Engineer: An arginine sits on a target loop, between a helix and a strand. The target is a stress-response A/B barrel domain-containing protein from leotiomyceta, and the binder is an antibody Fv.

The target sequence is MSSGYVKRTTLFKIPEKNIDLVLKQYEVLRKTAVKDGKPYIVSNVARRITNTSSPLSEGFTISSQSVFRSKEDHDFYDKECPAHAELKKVTGSVRTGIMTVVTEGEWPEPKL

The starting antibody is VH: QVQLQESGPGLVAPSQSLSITCTVSGFSLTQYDVNWVRQPPGKGLEWLGMIDYDGDTGYNSALKSRLSISKDNSKSQVFLKMNSLHTDDTARYYCARGLGAPGTYWGQGTTLTVSS VL: DIVLTQSPASLSASVGETVTITCRASGNVKFYLAWYQQKQGKSPQLLVYSTSNLEDGVPSRFSGSGSGTQYSLKINSLQPEDFGSYYCQHSYTDPWTFGGGTKLEIK

Folding the sequences together gives this model.
């Protein structure tokens, strides 16, 4: 396995009336997520999906993209991070479906 | 079309083990959570546990030592196992996609009778 | 474990009346509270999630409210199809729990 940065994309199916609630909780995540008392999430961006009227988006309404320095940091986020646990309470209360994919790559992204 | 269907043994003797299968269609178990709920005859609903899209589980505190929930994503099946059955475990057993969240769907349930 | 206490346990009402069912939690459930309807011999159906959000397809005569440890389900202008049992359920902390139920009968 390569030893690059770990990148996580999560898509949510969340009703329109609850999207802003979730985006606000992502702001809380970015401000409060720590490992051993230090910020460890390299980057997180959460946004509305704009092509929701198209079948191509399959009913997903929010996209979140996160970057971690290592598999260890991603595994901590996935299983142990208290700030992520608080996010999951919020998303779990208002989502129907979810999709999570994980990739590895450079950070920062290659320039165009 | 979203469907959930429970199947189990129907009748089991005390002290034996139960295995109930929830077969799902119309959605992927890698994208949705599944919960187990039971209802004794003439009584209310009791949450048993859940398995999330990621495979993490949670269990009813009083039943935790006897319960195990697992799934096979490729077969679209969720499994409930319960050991050391008592007559008090007689109930209708449901699986549900989600719970307490939008887009919750329930199976029809399957009856388990625990009788000597 | 958070215990949910519903009241009343049973209720008789006429078509056209407004009824309110309450759910009291033994600890703060922070709006993570849902309501279900179960008609005789049928599976439960979600009515309300996150205290006050109606599930798609649920008539607007149903409404949920509350905060902290006190939550309510209100049914305005009761219809014949509304008779059955009602349950609250929290999803705030592990384990999740249901209330004991409220049976709503005609008359």
């Amino acid at each position: 396995m390569s030893s690059g940065y770990v990148k996580r994309t999560t898509l949510f199916k969340i009703p329109e009336k609850n999207i802003d609630l979730v985006l606000k909780q992502y702001e809380v995540l970015r401000k409060t997520a720590v490992k051993d008392g230090k910020p460890y999430i390299v980057s997180n961006v959460a946004r509305r999906i704009t092509n929701t009227s198209s079948p191509l988006s399959e009913g997903f309404t929010i996209s979140s993209q996160s970057v971690f320095r290592s598999k260890e940091d991603h595994d901590f986020y996935d299983k142990e991070c208290p700030a992520h646990a608080e996010l999951k309470k919020v998303t779990g209360s208002v989502r129907t479906g979810i999709m999570t994919v994980v990739t590895e790559g450079e950070w920062p992204e290659p320039k165009l | 079309q979203v469907q959930l269907q429970e199947s189990g043994p129907g009748l089991v003797a005390p002290s034996q083990s139960l295995s109930i299968t929830c077969t799902v269609s119309g959605f992927s178990l890698t994208q949705y959570d599944v919960n187990w709920v039971r209802q004794p005859p003439g009584k209310g609903l009791e949450w048993l546990g859940m398995i999330d899209y990621d495979g993490d589980t949670g269990y009813n505190s009083a039943l935790k030592s006897r319960l195990s929930i697992s799934k096979d994503n490729s077969k679209s099946q969720v499994f409930l196992k319960m050991n050391s059955l008592h007559t008090d475990d007689t109930a209708r057993y449901y699986c549900a996609r989600g719970l307490g969240a939008p887009g919750t769907y329930w199976g029809q349930g399957t009856t388990l009778t625990v009788s000597s | 474990d958070i215990v949910l206490t519903q009241s009343p346990a049973s209720l008789s009402a006429s078509v056209g009346e407004t009824v309110t069912i309450t759910c009291r939690a033994s600890g703060n459930v922070k709006f993570y509270l849902a309501w279900y309807q179960q008609k005789q011999g049928k599976s439960p159906q979600l009515l309300v999630y996150s205290t006050s959000n109606l599930e798609d397809g649920v008539p607007s005569r149903f409404s949920g409210s509350g905060s902290g440890t006190q939550y309510s389900l209100k049914i305005n202008s009761l219809q014949p199809e509304d008779f059955g049992s009602y349950y609250c359920q929290h999803s705030y902390t592990d384990p999740w729990t249901f209330g004991g139920g409220t049976k709503l009968e005609i008359k």

What surrounds that arginine?

Analyst: It is Arg95, flanked by Ser93 and Val94 on the helix and Thr96, Gly97 and Ile98 on the strand, in a site rich in lysines. Numbering is sequential along each chain; antibody residues carry VH or VL, and the rest are the target's. All structures and binding effects here are computed judgments of a predicted interface, not measurements. Each design is compared with the parent, the best so far.

Engineer: What happens with VH Asp33Trp in CDR-H1 and VH Pro102His in CDR-H3?

Analyst: The predicted loss is large. In the parent, VH Asp33 forms a salt bridge with Arg95, and VH Pro102 rests against Pro15, Val94, Arg95 and Thr96. The variant has no reliable pose. Lost charge pairing or added bulk could be responsible.

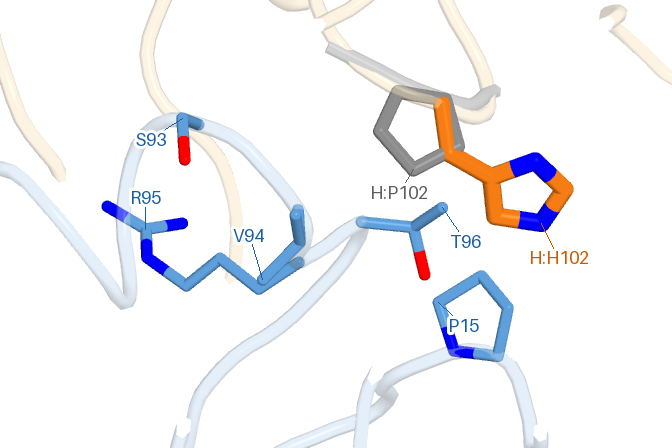
VH Pro102His on the parent's pose near Pro15, Val94 and Arg95, with the old side chain gray, the new one orange and target residues blue. Here and below, any dashes link polar atoms that lie close in one sampled model; the text follows the consensus of the predictions, so the two can differ.

Engineer: And VH Pro102Trp alone?

Analyst: It is a much poorer predicted binder, with no dependable placement. Tryptophan probably cannot fit where the compact proline ring lies, and the loop also loses proline's backbone constraint.

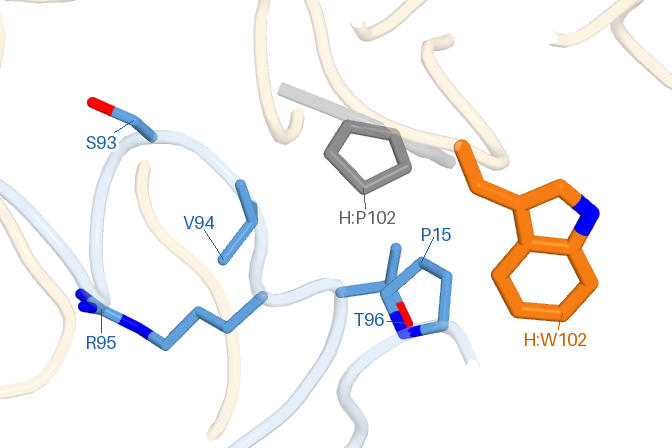
VH Pro102Trp beside Pro15, Val94, Arg95 and Thr96.

Engineer: What about VH Asp33Lys?

Analyst: Predicted affinity is far lower, and the pose is uncertain. A positive side chain replaces the acidic partner of Arg95, presumably turning attraction into repulsion.

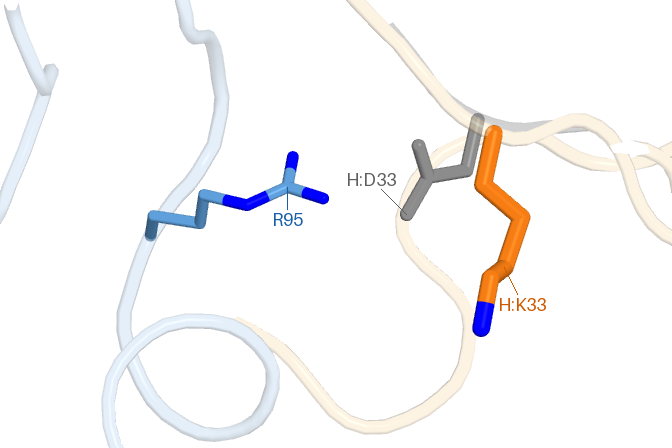
VH Asp33Lys on the parent's pose, with Arg95.

Engineer: Suppose the swaps are VH Tyr32Leu, VL Tyr32Phe and, in the framework, VL Tyr49Asn.

Analyst: The modelled interaction gets much weaker. In the parent, VH Tyr32 hydrogen-bonds to Lys13 and covers Thr96 and Gly97, VL Tyr32 lies against Lys89 and Ser93, and VL Tyr49 hydrogen-bonds to Asn18 while touching Val94. No trustworthy pose emerges, and the blame cannot be divided.

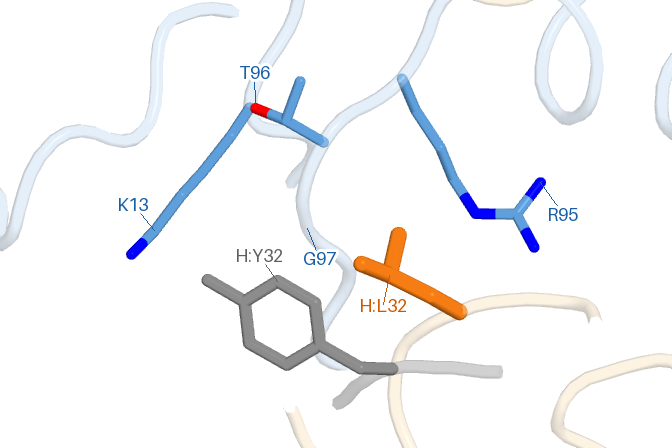
VH Tyr32Leu near Lys13, Thr96 and Gly97.

Engineer: How does VH Asp54His in CDR-H2 fare with VL Asn53Gln in CDR-L2?

Analyst: Predicted binding is sharply reduced. VH Asp54 sits near the like-charged Asp78 but forms a salt bridge with Lys79; histidine hydrogen-bonds to Asp78 and gives up that bridge. VL Gln53 only grazes Lys17 and Asn18, where asparagine rests against Lys17. Either loss may matter, and new packing elsewhere, on Ser93 and Val90, does not compensate.

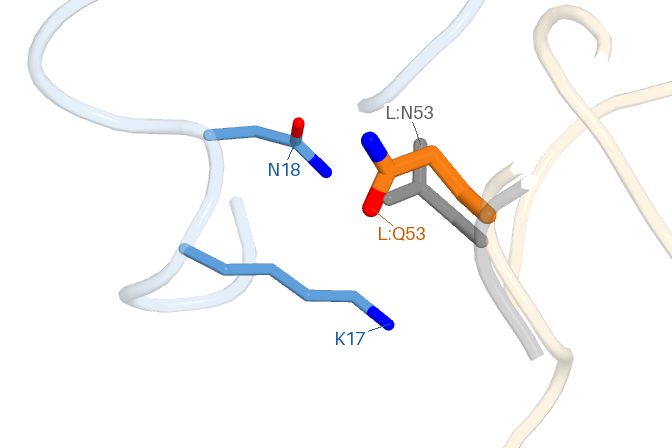
VL Asn53Gln with Lys17 and Asn18.

Engineer: What does VH Thr30Tyr do in CDR-H1?

Analyst: It brings a large predicted loss and an unresolved pose. Threonine only brushes Ile98, so lost contacts explain little. The aromatic ring might disturb the loop.

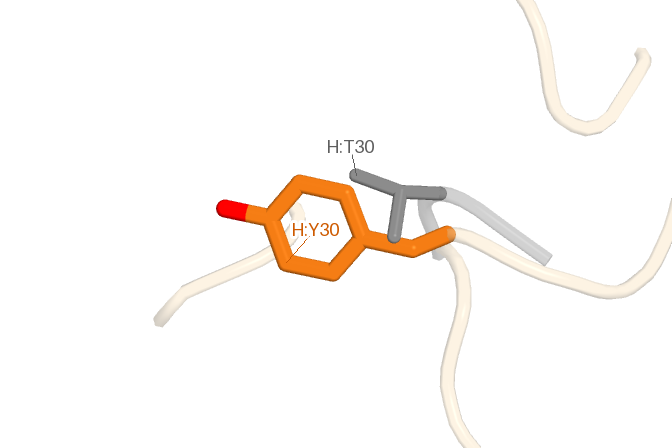
VH Thr30Tyr, with no target residue near enough to draw.

Engineer: Take VH Gln31Ile, VH Tyr53Val and VL Tyr49Gln together.

Analyst: That design is a far poorer predicted binder. VH Gln31 and VH Tyr53 normally both lean on Ile98, with VH Gln31 also bonding to it backbone to backbone. Shorter, branched side chains may cover it badly, but VL Tyr49 loses its ring too, and no credible pose separates these effects.

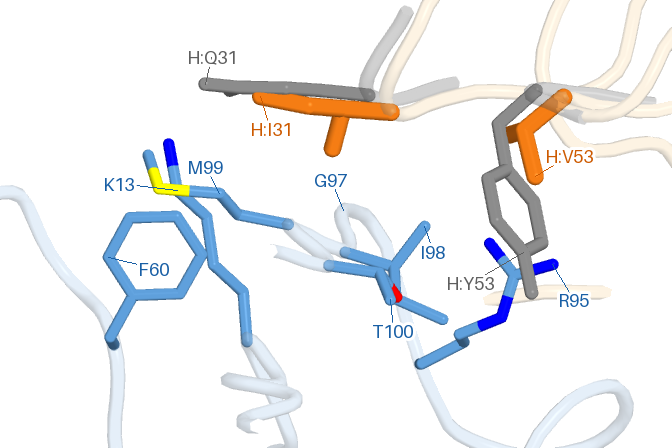
VH Gln31Ile and VH Tyr53Val on the parent's pose, near Phe60, Arg95 and Ile98.

Engineer: What about VL Asn53Phe with VL Thr93Asp in CDR-L3?

Analyst: Predicted binding is improved, and this becomes the parent. VL Phe53 lies against Lys17 as asparagine does, perhaps offering more surface to the lysine's hydrocarbon stem. VL position 93 has no stable target contact before or after, though a negative charge may suit this basic site. Neither swap can take sole credit.

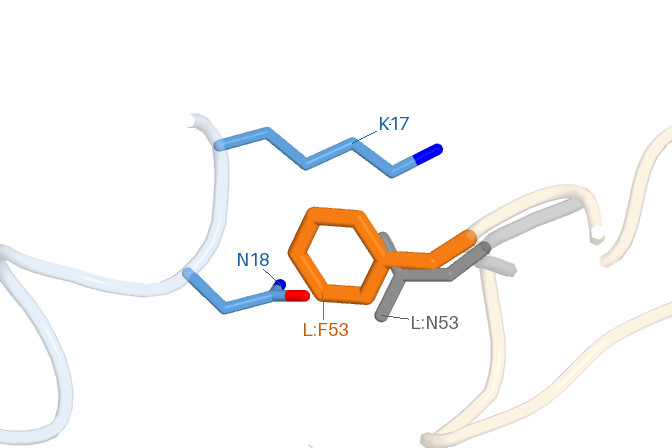
VL Asn53Phe beside Lys17 and Asn18.

Engineer: And VL Ser50Arg in CDR-L2?

Analyst: The modelled interaction gets stronger, so the swap is carried forward. Serine hydrogen-bonds to the backbone of Ser93. Arginine also bonds to Ser93 and reaches Leu21, so the added packing of its long side chain is the likely benefit.

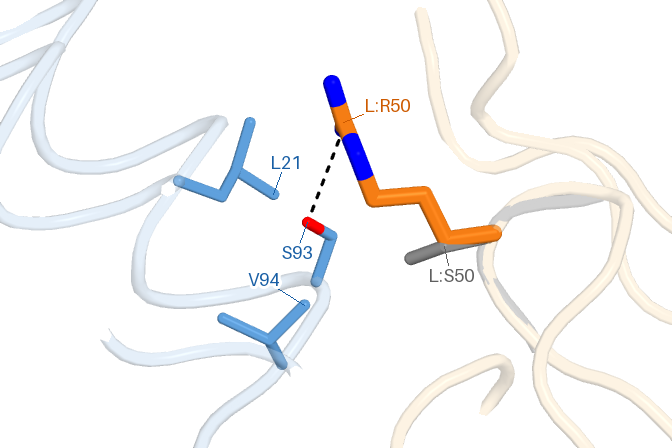
VL Ser50Arg with Leu21, Ser93 and Val94.

Engineer: How about VH Gln31Val, VH Arg97Glu in CDR-H3 and VL Arg50Tyr?

Analyst: Predicted affinity falls steeply, and the antibody has no convincing placement. The swaps replace residues that contact Ile98, Leu21 and Ser93. VH Arg97 only skims Thr96, but reversing its charge could unsettle its loop. The cause remains open.

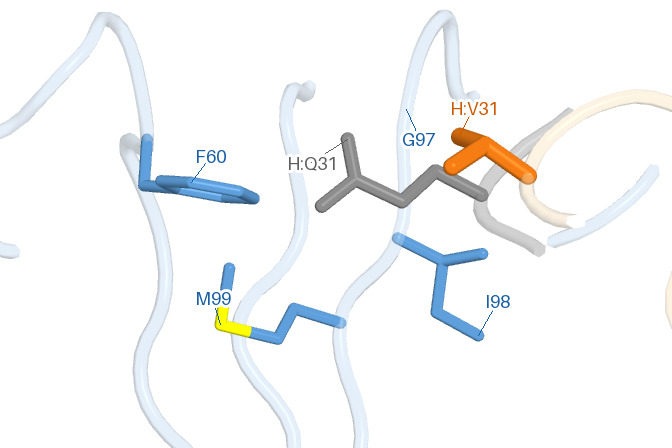
VH Gln31Val near Phe60, Gly97, Ile98 and Met99.

Engineer: What if VH Gln31Ser accompanies the reversions VL Arg50Ser and VL Phe53Asn?

Analyst: The result is a large predicted loss, without a reliable pose. Smaller side chains probably offer less to Ile98, Leu21 and Lys17. Since an earlier gain is undone as well, VH Ser31 cannot be judged alone.

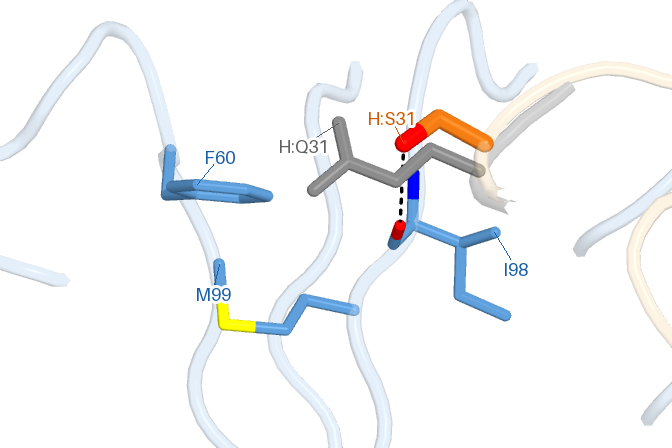
VH Gln31Ser near Phe60, Ile98 and Met99.

Engineer: Consider VH Tyr32Val, VH Thr104Ser in CDR-H3 and VL Phe53Tyr.

Analyst: This is a better predicted binder and the new parent. VH Val32 gives up the Lys13 hydrogen bond and the packing on the strand, merely brushing Thr96. VH position 104 still has no lasting contact, and VL Tyr53 stays against Lys17. Elsewhere, VL Tyr32 gains a hydrogen bond to the Val90 backbone and VL Arg50 settles against Ser93, while VL Tyr49 leaves Val94. The contacts at the swapped positions do not explain the gain; a small shift toward the helix might.

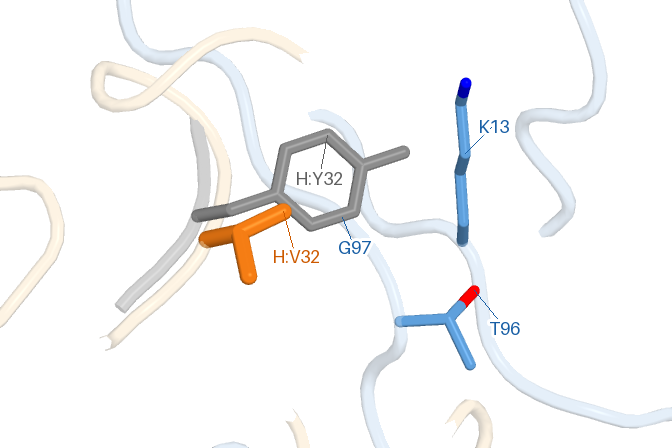
VH Tyr32Val with Lys13, Thr96 and Gly97.

Engineer: What does VH Pro102Ser give?

Analyst: Predicted binding is greatly reduced. Proline's close fit against Pro15, Val94 and Thr96 gives way to glancing contacts. VL Tyr49 regains Val94 and VL Asp56 pairs with Lys17, without making up the difference. With tryptophan also unfavorable, proline's particular shape and rigidity seem to matter.

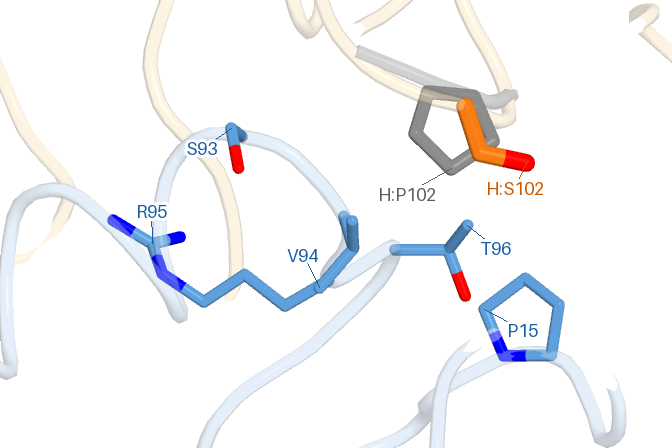
VH Pro102Ser beside Pro15, Val94, Arg95 and Thr96.

Engineer: And VH Asp33Ala?

Analyst: Predicted affinity is lower. Alanine makes no steady contact, and VH Asp52 takes over the salt bridge to Arg95, which may soften the loss. VH Gln31 also stops packing on Ile98, while VH Asp54 moves away from Asp78. Arg95 appears best served by an acid at VH position 33.

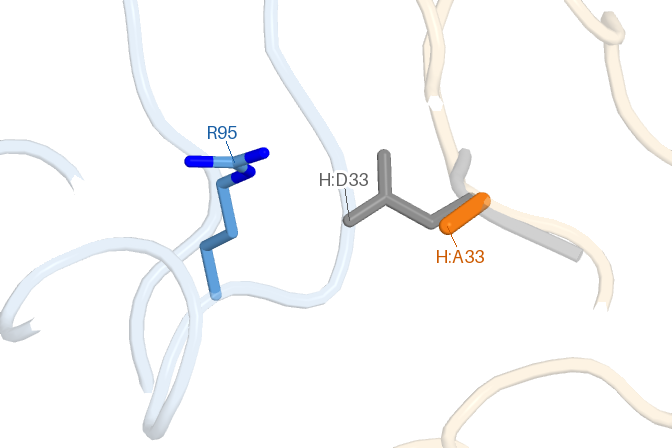
VH Asp33Ala with Arg95.

Engineer: What comes of VH Asp54Gln with VH Pro102Thr?

Analyst: The modelled interaction gets far weaker. VH Gln54 trades the Lys79 salt bridge for hydrogen bonds to Asp78 and Lys88. VH Thr102 keeps Pro15 and Val94 and bonds to the Ser93 backbone, but loses Thr96. The VL hydrogen bonds to Val90 and Ser93 vanish, as does VH Gln31's packing on Ile98. The new polar contacts seem poor replacements, though the swaps are not separated.

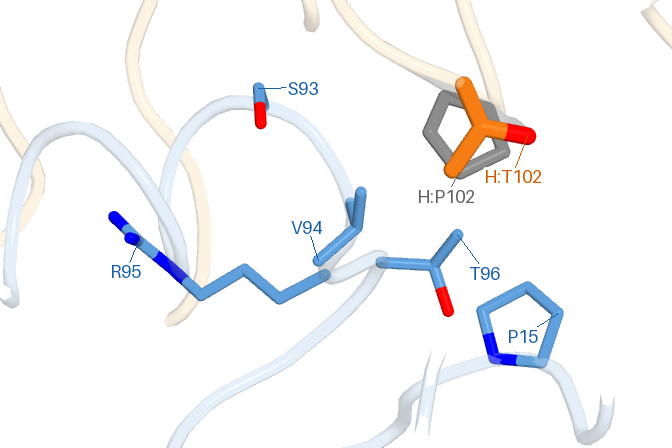
VH Pro102Thr near Pro15, Ser93, Val94 and Thr96.

Engineer: How do VH Gln31Asn, VL Arg50Ser and VL Tyr53Asn compare with the parent?

Analyst: They make a much poorer predicted binder. VH Asn31 keeps the backbone pairing with Ile98 and adds a hydrogen bond, but no longer packs there. VL Ser50 loses Leu21 and the Ser93 bond, scarcely reaching Ser93 and Val94. VL Asn53 still meets Lys17, while VL Tyr49 loses packing on Asn18. Reduced packing overall is a plausible cause.

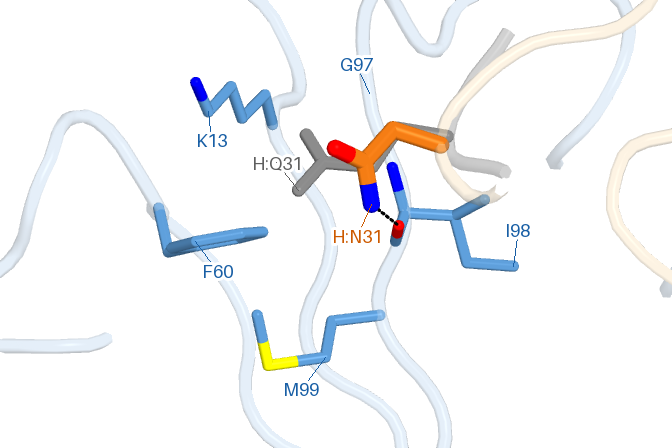
VH Gln31Asn with Phe60, Gly97 and Ile98.

Engineer: What about VH Thr30Ile?

Analyst: Predicted binding is essentially unchanged, and the parent stays. Isoleucine brushes Ile98 just as threonine does, and VL Tyr49 regains Val94. This edge position seems to accept a similarly branched residue more readily than tyrosine.

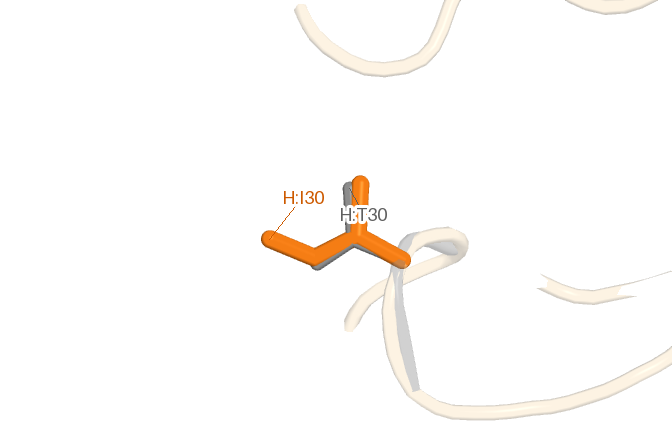
VH Thr30Ile, with no target residue within drawing range.

Engineer: Which design is best overall?

Analyst: The one carrying VH Tyr32Val, VH Thr104Ser, VL Ser50Arg, VL Asn53Tyr and VL Thr93Asp. Its predicted binding is far better than at the start, and its modelled interface is confident, with VL Asp93 now forming a salt bridge to Lys89.

Its sequence is VH: QVQLQESGPGLVAPSQSLSITCTVSGFSLTQVDVNWVRQPPGKGLEWLGMIDYDGDTGYNSALKSRLSISKDNSKSQVFLKMNSLHTDDTARYYCARGLGAPGSYWGQGTTLTVSS VL: DIVLTQSPASLSASVGETVTITCRASGNVKFYLAWYQQKQGKSPQLLVYRTSYLEDGVPSRFSGSGSGTQYSLKINSLQPEDFGSYYCQHSYDDPWTFGGGTKLEIK

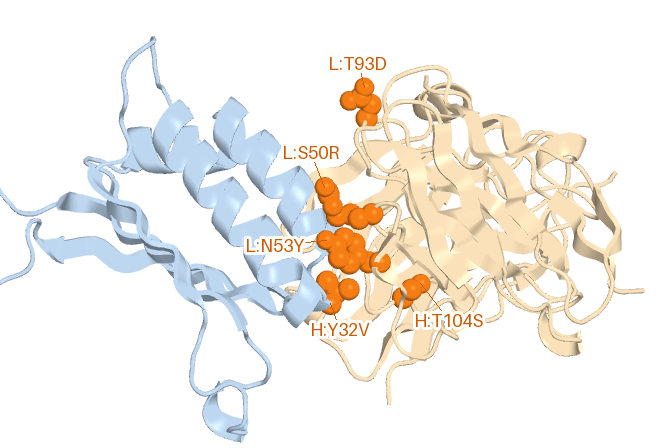
The final complex, with the target pale blue, the antibody pale orange and side chains that differ from the start as orange spheres.

Engineer: So what does this target want from a binder?

Analyst: The predictions favor acids facing its basic residues: VH Asp33 at Arg95, VH Asp54 and VH Asp56 at Lys79, and possibly VL Asp93 at Lys89. They favor proline at VH 102 against Pro15, Val94 and Thr96, and a long arginine at VL 50 spanning Leu21 and Ser93. Support is less direct for an aromatic ring at VL 53 against Lys17, for VH Gln31 and VH Tyr53 around Ile98, and for VL Tyr32 and VL Tyr49 along the helices, because those positions change only alongside others. The bond to Lys13 appears dispensable.

They argue against removing or reversing the charge at VH 33, replacing VH Pro102, or putting tyrosine at VH 30, and more tentatively against trading salt bridges or packing for extra hydrogen bonds.